# Edits to a nanobody against a Pseudomonas DUF3077 domain-containing protein

Target, the DUF3077 domain-containing protein: MSKTTYLTPQQLFEESMRNIARSTSPAEVDRAGNKAMDRFDALLLIGEIDLAQAGDWAMQACHKATDMLLLIREADQRAADGLEI

Starting nanobody, numbered sequentially along the chain: EVQLVESGGRLVRTGGSLRLSCAASGYTSSTGVMGWFRQAPGKEREVVAAIFLSGGFTWYADSVKGRFTISRDNAKNTVYLQMNSLKPEDTAVYYCARIGGGSYRFFLPGAYDYWGQGTQVTVSS

The predicted pose of the binder on its target:
Amino acid sequence: MSKTTYLTPQQLFEESMRNIARSTSPAEVDRAGNKAMDRFDALLLIGEIDLAQAGDWAMQACHKATDMLLLIREADQRAADGLEI
Amino acid sequence: EVQLVESGGRLVRTGGSLRLSCAASGYTSSTGVMGWFRQAPGKEREVVAAIFLSGGFTWYADSVKGRFTISRDNAKNTVYLQMNSLKPEDTAVYYCARIGGGSYRFFLPGAYDYWGQGTQVTVSS
């Protein structure tokens, strides 16, 4: 949505987390999660965040992605159960 | 096409230090993840440390935090593991491994595309 002339590191983190949370398939979760890791590493490279921040954000993204994989699996099971008419 | 070769494993005494190297050859880029894993006899391969090659973000397993340091020299396509305050429970075959891009699954062996052959580290009491 936003025009990206410049986003703060915090805004980029929040965008990354939203992208993971929007994912509806395991492939989408993997793409969003892996992109988040690349983004945090790039922010570290250019000095916008430090090692402690990168570590904290990486852990949060890993947890969110794992949670989304579980949620997608549960949703797929419910849909499969509903189709067993 | 990427080949990884570990070196530096040997016998050391408890409390000793050791530096492992992992040289990559073939096509490589300045992005991706390099990890160190270890496998003791009868145990599953476990992540020890990882480094993201672009920015240098590092991660350590709790069991080695404060004792081990991962670092990289991208010009030499080499990653190092400095191991200090070694304990007998650090005895294992140590493997380096690589993912070509960022991965939120960097702590899982299954996420890694390329593996070295391993180097034995033995810590005697």
């Amino acid at each position: 949505m936003s025009k990206t002339t410049y986003l703060t590191p915090q805004q980029l983190f929040e965008e990354s987390m939203r992208n993971i949370a929007r994912s509806t398939s395991p492939a989408e979760v993997d793409r969003a999660g892996n992109k988040a890791m690349d983004r945090f590493d790039a922010l570290l490279l250019i000095g916008e965040i430090d090692l402690a921040q990168a570590g904290d954000w990486a852990m949060q993204a890993c947890h969110k992605a794992t949670d989304m994989l579980l949620l997608i699996r549960e949703a797929d099971q419910r849909a499969a159960d509903g189709l067993e008419i | 096409e990427v080949q990884l070769v570990e070196s530096g494993g040997r016998l050391v005494r408890t409390g000793g230090s050791l530096r492992l190297s992992c040289a990559a050859s073939g096509y490589t880029s300045s992005t991706g993840v390099m990890g160190w894993f270890r496998q003791a006899p009868g145990k599953e391969r476990e992540v020890v440390a990882a480094i993201f090659l672009s920015g240098g973000f590092t991660w350590y397993a709790d069991s080695v935090k404060g004792r081990f340091t991962i670092s990289r020299d991208n010009a030499k396509n080499t990653v190092y593991l400095q191991m200090n305050s070694l304990k007998p429970e650090d005895t294992a075959v140590y493997y380096c491994a690589r993912i070509g891009g960022g991965s939120y699954r960097f702590f899982l062996p299954g996420a890694y595309d390329y593996w070295g052959q391993g180097t034995q580290v033995t810590v005697s009491s």

All structures and binding outcomes described here are computed predictions, not measurements.

## Asparagine in place of Arg105

In the starting design, the first template, CDR3 residue Arg105 forms a salt bridge with target Asp30. With asparagine here, the variant is far less likely to bind, by the model. No reliable pose emerges, plausibly because the short, neutral amide cannot replace the charge pair.

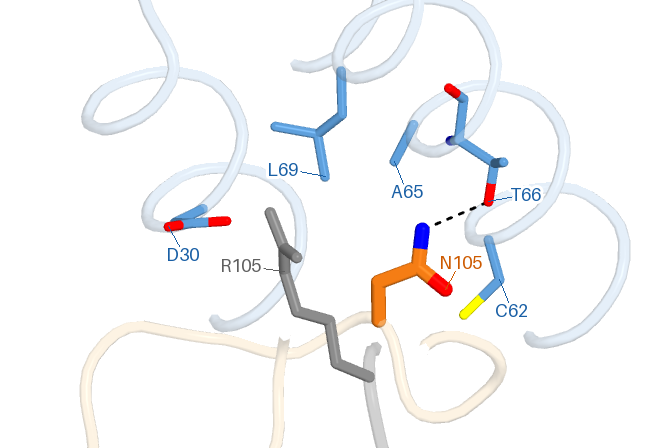
Asparagine (orange) in place of Arg105 (gray), with target residues in blue, including Asp30 and Leu69. Here and below, any dashes link polar atoms that lie close in one sampled model; only those that persist from model to model count as bonds in the text.

## Histidine in place of Tyr104

Binder Tyr104 lies against target Val29, Asp30, Gly33, Met37, Cys62 and Ala65, and hydrogen-bonds to Asp30 and, through the backbone, Asn34. The histidine variant is superior by the score and becomes the template. His104 keeps both bonds but packs against only Asp30, Gly33 and Ala65, so a compact polar ring may fit this site more comfortably.

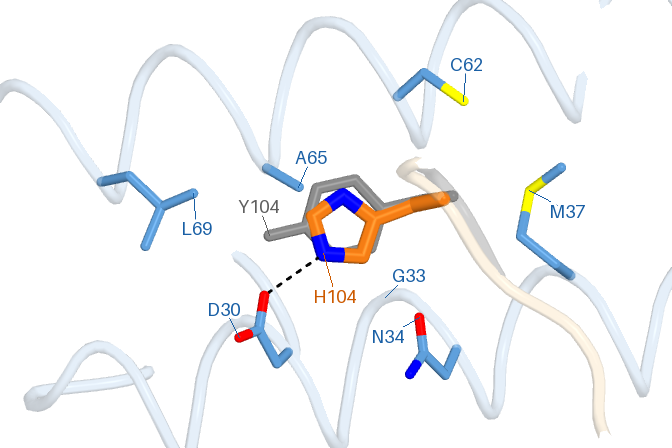
Histidine in place of Tyr104, near target Asp30, Gly33, Asn34 and Ala65.

## Phenylalanine in place of Arg105

Binder Arg105 still pairs with target Asp30 in the His104 template. By the model, phenylalanine makes binding far less likely. The complex is not placed with confidence, and loss of the salt bridge is a likely cause.

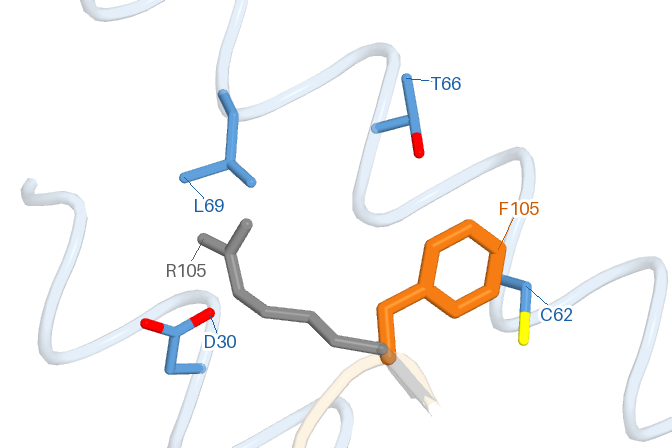
Phenylalanine in place of Arg105, overlaid on the template's pose near target Asp30 and Leu69.

## Glutamate in place of Gly56, isoleucine in place of Phe106

Gly56 in CDR2 makes a backbone hydrogen bond to target Asp41, while Phe106 in CDR3 rests on target Met37. This variant is far inferior by the score and has no dependable pose. Glutamate may repel Asp41, but the two edits cannot be judged separately.

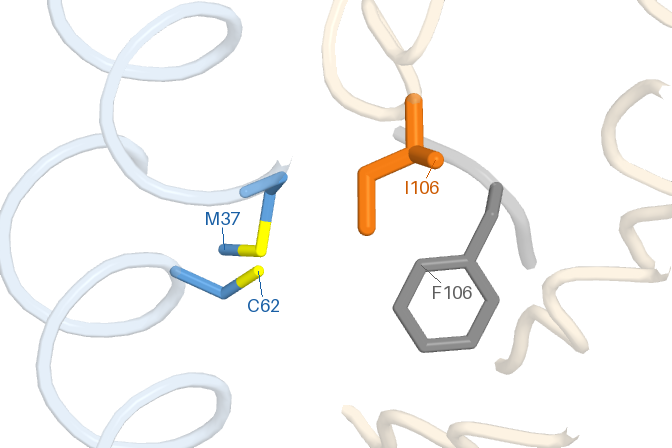
Isoleucine in place of Phe106, with target Met37 and Cys62.

## Valine in place of Phe52, lysine in place of Arg105

Binder Phe52 covers target Met37 and Asp41, and binder Arg105 pairs with target Asp30. The double variant is much less likely to bind, by the model, and its placement is uncertain. Valine offers less packing surface and lysine keeps the charge without arginine's forked head; either could be responsible.

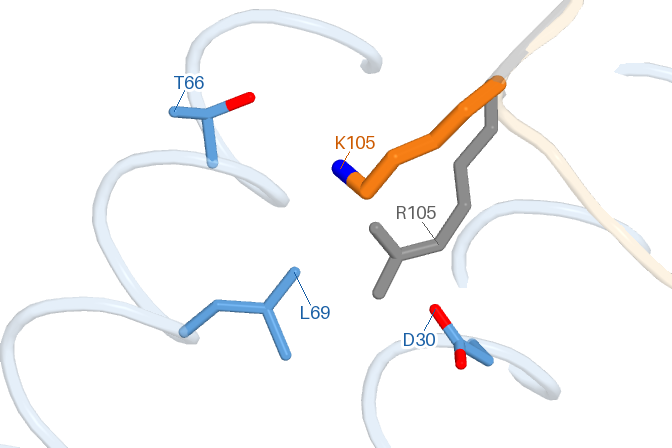
Lysine in place of Arg105, overlaid on the template's pose near target Asp30, Thr66 and Leu69.

## Arginine in place of Gly56

Binder Gly56 bonds to target Asp41 through its backbone. Arginine here is far inferior by the score. It reaches target Leu45 instead of pairing with Asp41, which loses its contacts with binder positions 52, 54, 55 and 56. The side chain probably disturbs the CDR2 turn, outweighing new contacts from binder His104 to target Asn34 and Met37.

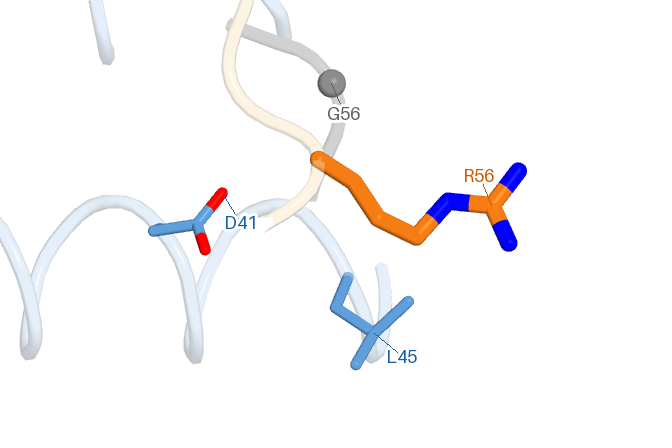
Arginine in place of Gly56, with target Asp41 and Leu45.

## Proline in place of Gly55

The backbone of binder Gly55 also bonds to target Asp41. With proline, the nanobody is far less likely to bind, by the model, and finds no convincing pose. Proline lacks an amide hydrogen and restricts the backbone, both probably unsuitable for a turn that holds a carboxylate.

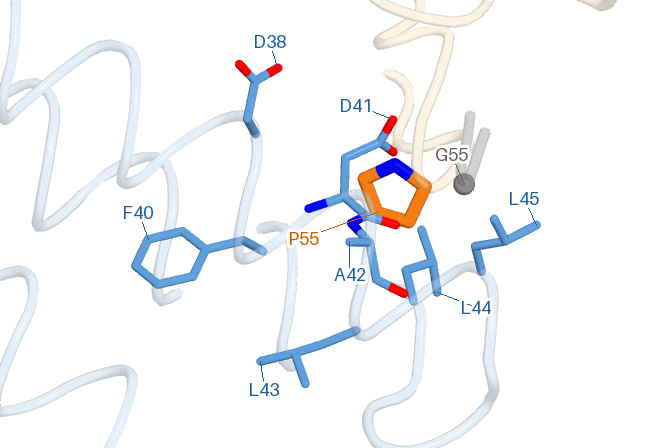
Proline in place of Gly55, overlaid on the template's pose near target Asp38, Asp41 and Leu45.

## Aspartate in place of Gly55, histidine in place of Phe106

Binder Gly55 bonds to target Asp41, and binder Phe106 contacts target Met37. By the score, the pair of edits is far inferior. No trustworthy pose results. An acid beside Asp41 and a more polar ring beside Met37 are both possible liabilities.

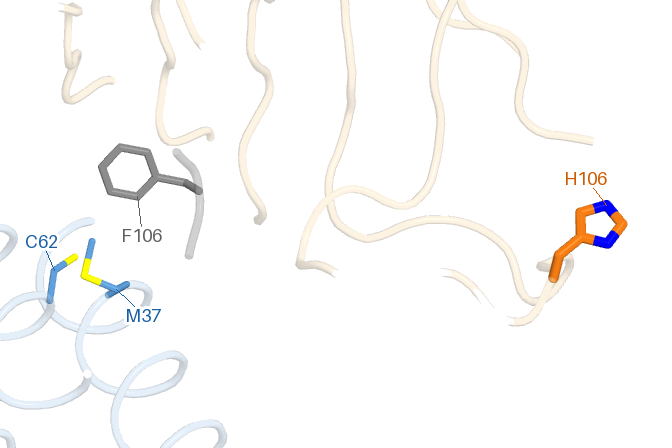
Histidine in place of Phe106, overlaid on the template's pose near target Met37 and Cys62.

## Arginine in place of Ile99

Ile99 in CDR3 has no consistent contact with the target. The arginine variant is more likely to bind, by the model, and Arg99 joins His104 in the template. It only grazes target Asn34, so contacts do not explain the gain, although positive charge may suit this acidic surface.

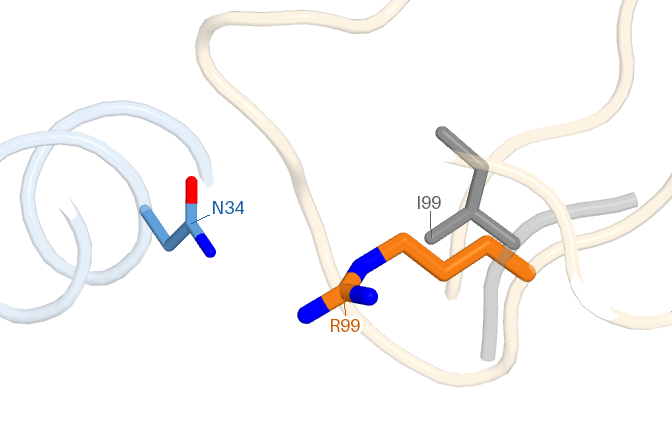
Arginine in place of Ile99, with target Asn34.

## Aspartate in place of His104, phenylalanine in place of Arg105

Both binder residues engage target Asp30, His104 by a hydrogen bond and Arg105 by a salt bridge. The variant is inferior by the score. Asp104 brings a like charge close to Asp30, while Phe105 spreads over target Asp30, Gly33, Asn34, Met37, Cys62 and Ala65. Binder Arg99 gains a salt bridge to target Asp38, but binder Ser54 and Gly102 lose their backbone bonds. The polar losses seem to outweigh the gains.

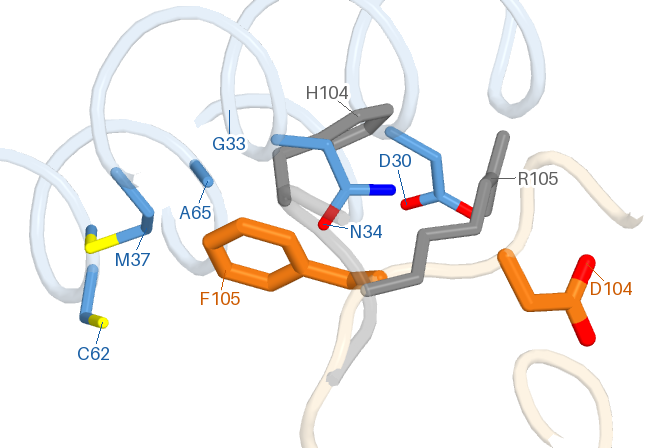
Aspartate in place of His104 and phenylalanine in place of Arg105, near target Asp30 and Met37, with the template overlaid on the new pose.

## Methionine in place of Gly56

Binder Gly56 is part of the turn around target Asp41. Methionine leaves the nanobody far less likely to bind, by the model. It packs against target Met37, Phe40, Asp41, Ala54 and Ala58, yet binder positions 54 to 56 lose their backbone bonds to Asp41. The packing and a new side-chain bond from binder Ser54 apparently cannot compensate.

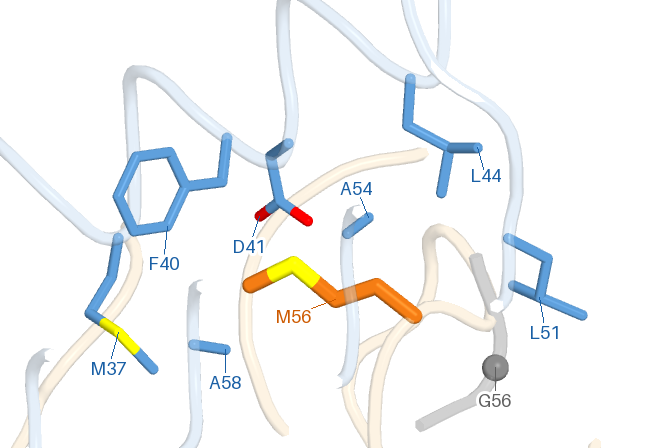
Methionine in place of Gly56, near target Phe40 and Asp41, with the template overlaid on the new pose.

## Phenylalanine in place of Arg105, with Arg99 present

Binder Arg105, the partner of target Asp30, is now edited alone in the Arg99 template. The result is far inferior by the score. The pose shifts as Phe105 settles on target Asp30, Gly33, Asn34, Met37 and Cys62, and binder Ser54, Gly102 and His104 each lose a hydrogen bond. The ring may gain its packing at their expense. The penalty is milder alongside Asp104, for reasons the contacts leave unsettled.

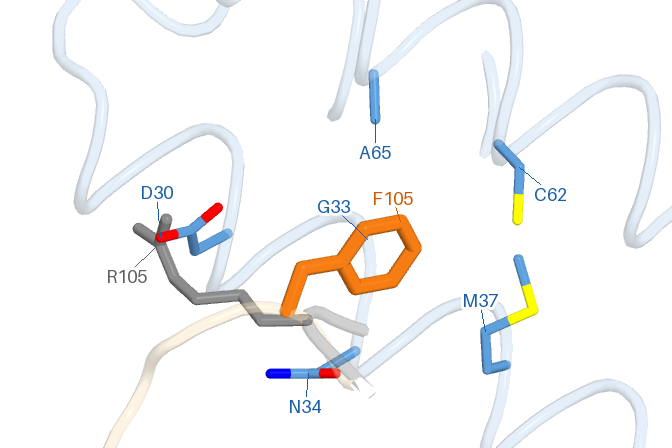
Phenylalanine in place of Arg105, near target Asp30, Met37 and Cys62, with the template overlaid on the new pose.

## Leucine in place of Trp59

Trp59 in CDR2 only brushes target Met59. By the model, the leucine variant is far less likely to bind, and its pose is unresolved. So slight a contact does not explain this; tryptophan may support the nanobody's own loops.

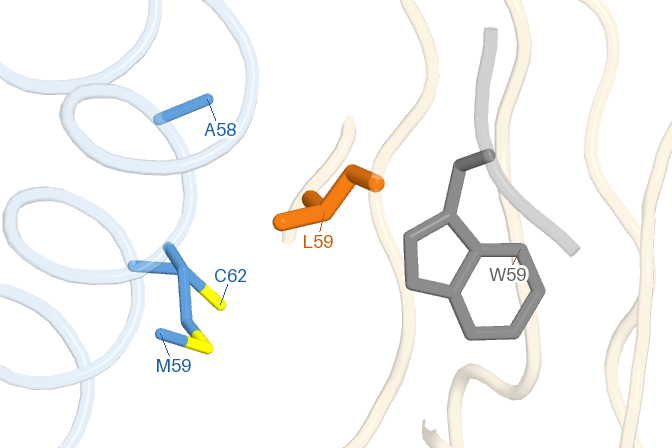
Leucine in place of Trp59, with target Ala58, Met59 and Cys62.

## Tryptophan in place of Arg105

This edit puts a large ring where binder Arg105 meets target Asp30. The variant is far inferior by the score and lacks a reliable pose, consistent with a need for the salt bridge.

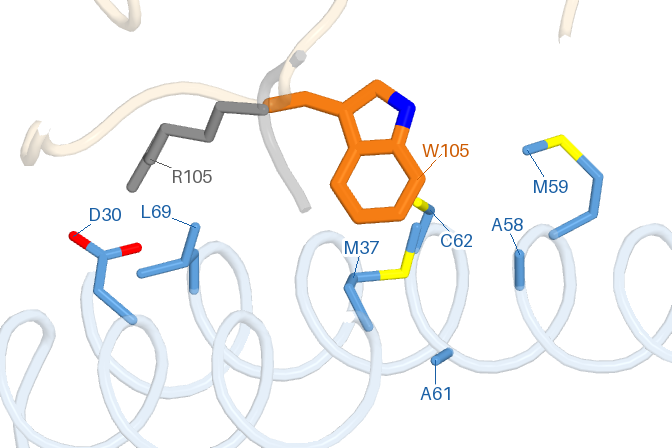
Tryptophan in place of Arg105, overlaid on the template's pose near target Asp30, Met37 and Cys62.

## Phenylalanine in place of His104

Binder His104 hydrogen-bonds to target Asp30 and sits against target Gly33 and Ala65. With phenylalanine, the nanobody is less likely to bind, by the model. The ring adds contacts with target Val29, Met37, Cys62 and Leu69 but cannot bond to Asp30, suggesting that this bond matters more than broader packing.

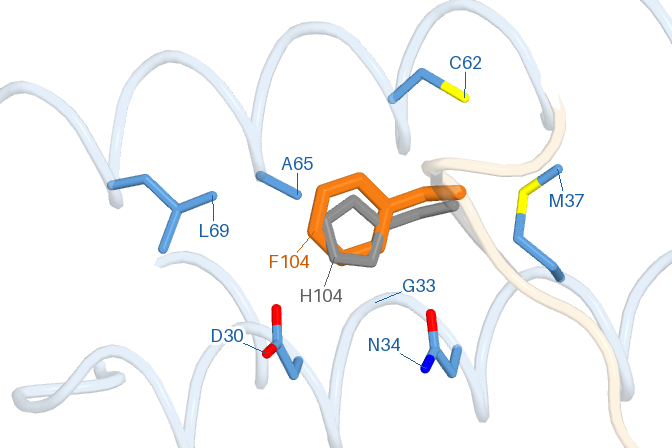
Phenylalanine in place of His104, near target Asp30, Met37, Cys62 and Leu69.

## Methionine in place of Phe57, arginine in place of Gly101

Binder Phe57 rests on target Ala54, Gly55 and Ala58, with a backbone bond to target Asp41; binder Gly101 skims target Asp38. The variant is superior by the score, and both edits enter the template. Met57 keeps the bond and both alanine contacts while adding packing on target Met37, Phe40 and Asp41. Arg101 has no persistent contact, and binder His104 takes over from Phe106 against Met37. A flexible fit between the helices, added positive charge, or both may help.

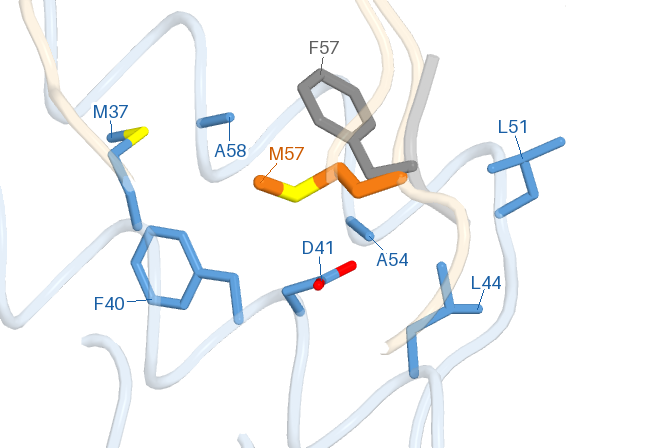
Methionine in place of Phe57, near target Met37, Phe40, Asp41, Ala54 and Ala58.

## Tyrosine in place of Gly56, histidine in place of Thr58

Binder Gly56 bonds to target Asp41, and binder Thr58 lightly touches target Leu51 and Gly55. Together the edits make binding far less likely, by the model, with no well-defined pose. Losing the glycine could suffice, as with arginine and methionine, but the effect of His58 is unknown.

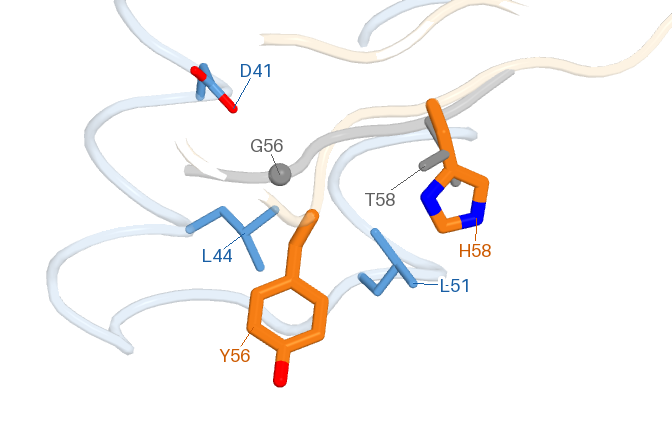
Tyrosine in place of Gly56 and histidine in place of Thr58, overlaid on the template's pose near target Asp41, Leu44 and Leu51.

## Tryptophan in place of Phe106

In the current template, binder Phe106 leans on target Cys62. Tryptophan is inferior by the score. It holds no stable target contact, perhaps because the larger ring does not fit the same space.

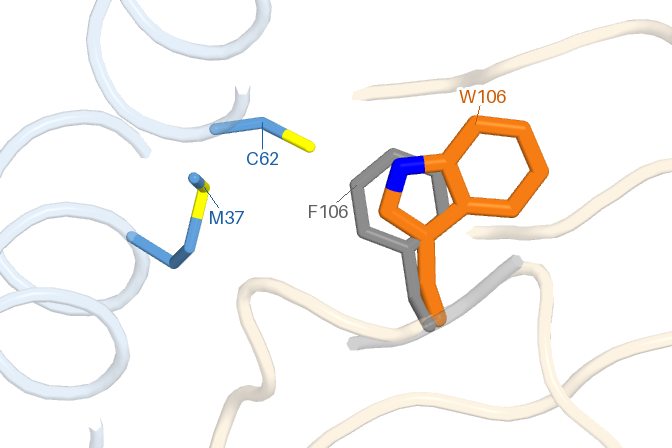
Tryptophan in place of Phe106, with target Met37 and Cys62.

## Aspartate in place of Ser103

Binder Ser103 makes only marginal contact with target Asn34 and Met37. The aspartate variant is far less likely to bind, by the model. It gains a backbone bond to Asn34 and some nearby packing, but binder Ser54, Gly102 and His104 lose their bonds to target Asp41, Asp38 and Asp30, respectively. Repulsion from these acids is a plausible cause.

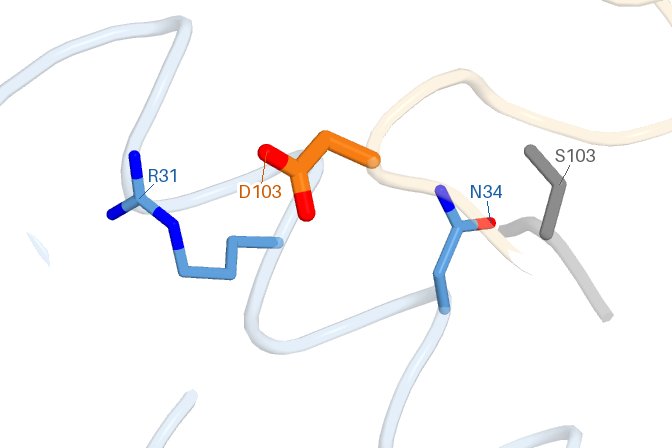
Aspartate in place of Ser103, near target Arg31 and Asn34, with the template overlaid on the new pose.

## The design with Met57, Arg99, Arg101 and His104

The best design carries these four edits and is far superior to the start by the score, with a confidently predicted interface.

Final nanobody: EVQLVESGGRLVRTGGSLRLSCAASGYTSSTGVMGWFRQAPGKEREVVAAIFLSGGMTWYADSVKGRFTISRDNAKNTVYLQMNSLKPEDTAVYYCARRGRGSHRFFLPGAYDYWGQGTQVTVSS

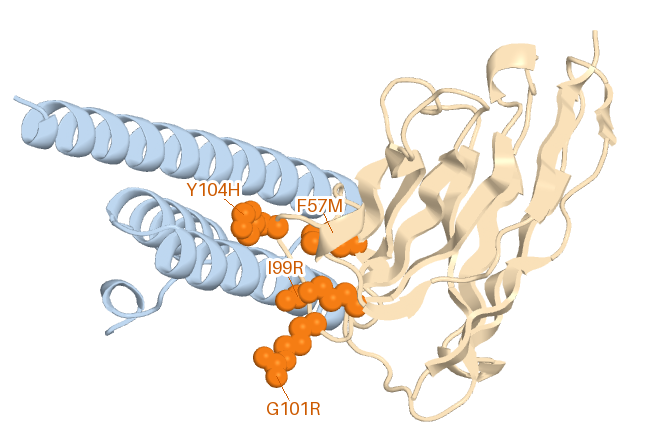
The whole final complex, with the target pale blue, the binder pale orange and the side chains that differ from the start as orange spheres.

## What this target wants from a binder

The predictions favor a binder that satisfies target Asp30, Asp38 and Asp41 along one helix. In CDR2, the backbone of positions 54 to 57 holds Asp41, with glycine preferred at 55 and 56. Binder Phe52 and Met57 supply hydrophobic packing around target Met37, and binder Trp59 is worth keeping despite its minimal contact.

In CDR3, the Gly102 backbone bonds to target Asp38, while a compact hydrogen-bonding ring at 104 and arginine at 105 engage target Asp30. Binder Phe106 and Phe107 cover target Cys62. Arginine is favored at binder position 99 and is compatible with the gain at 101, although its effect there is not separated from that of Met57.

The predictions disfavor replacing either glycine at 55 or 56, adding an acid at 103, removing Arg105 or enlarging Phe106. Above all, they disfavor extra hydrophobic packing that costs hydrogen bonds or the salt bridge to the target's aspartates.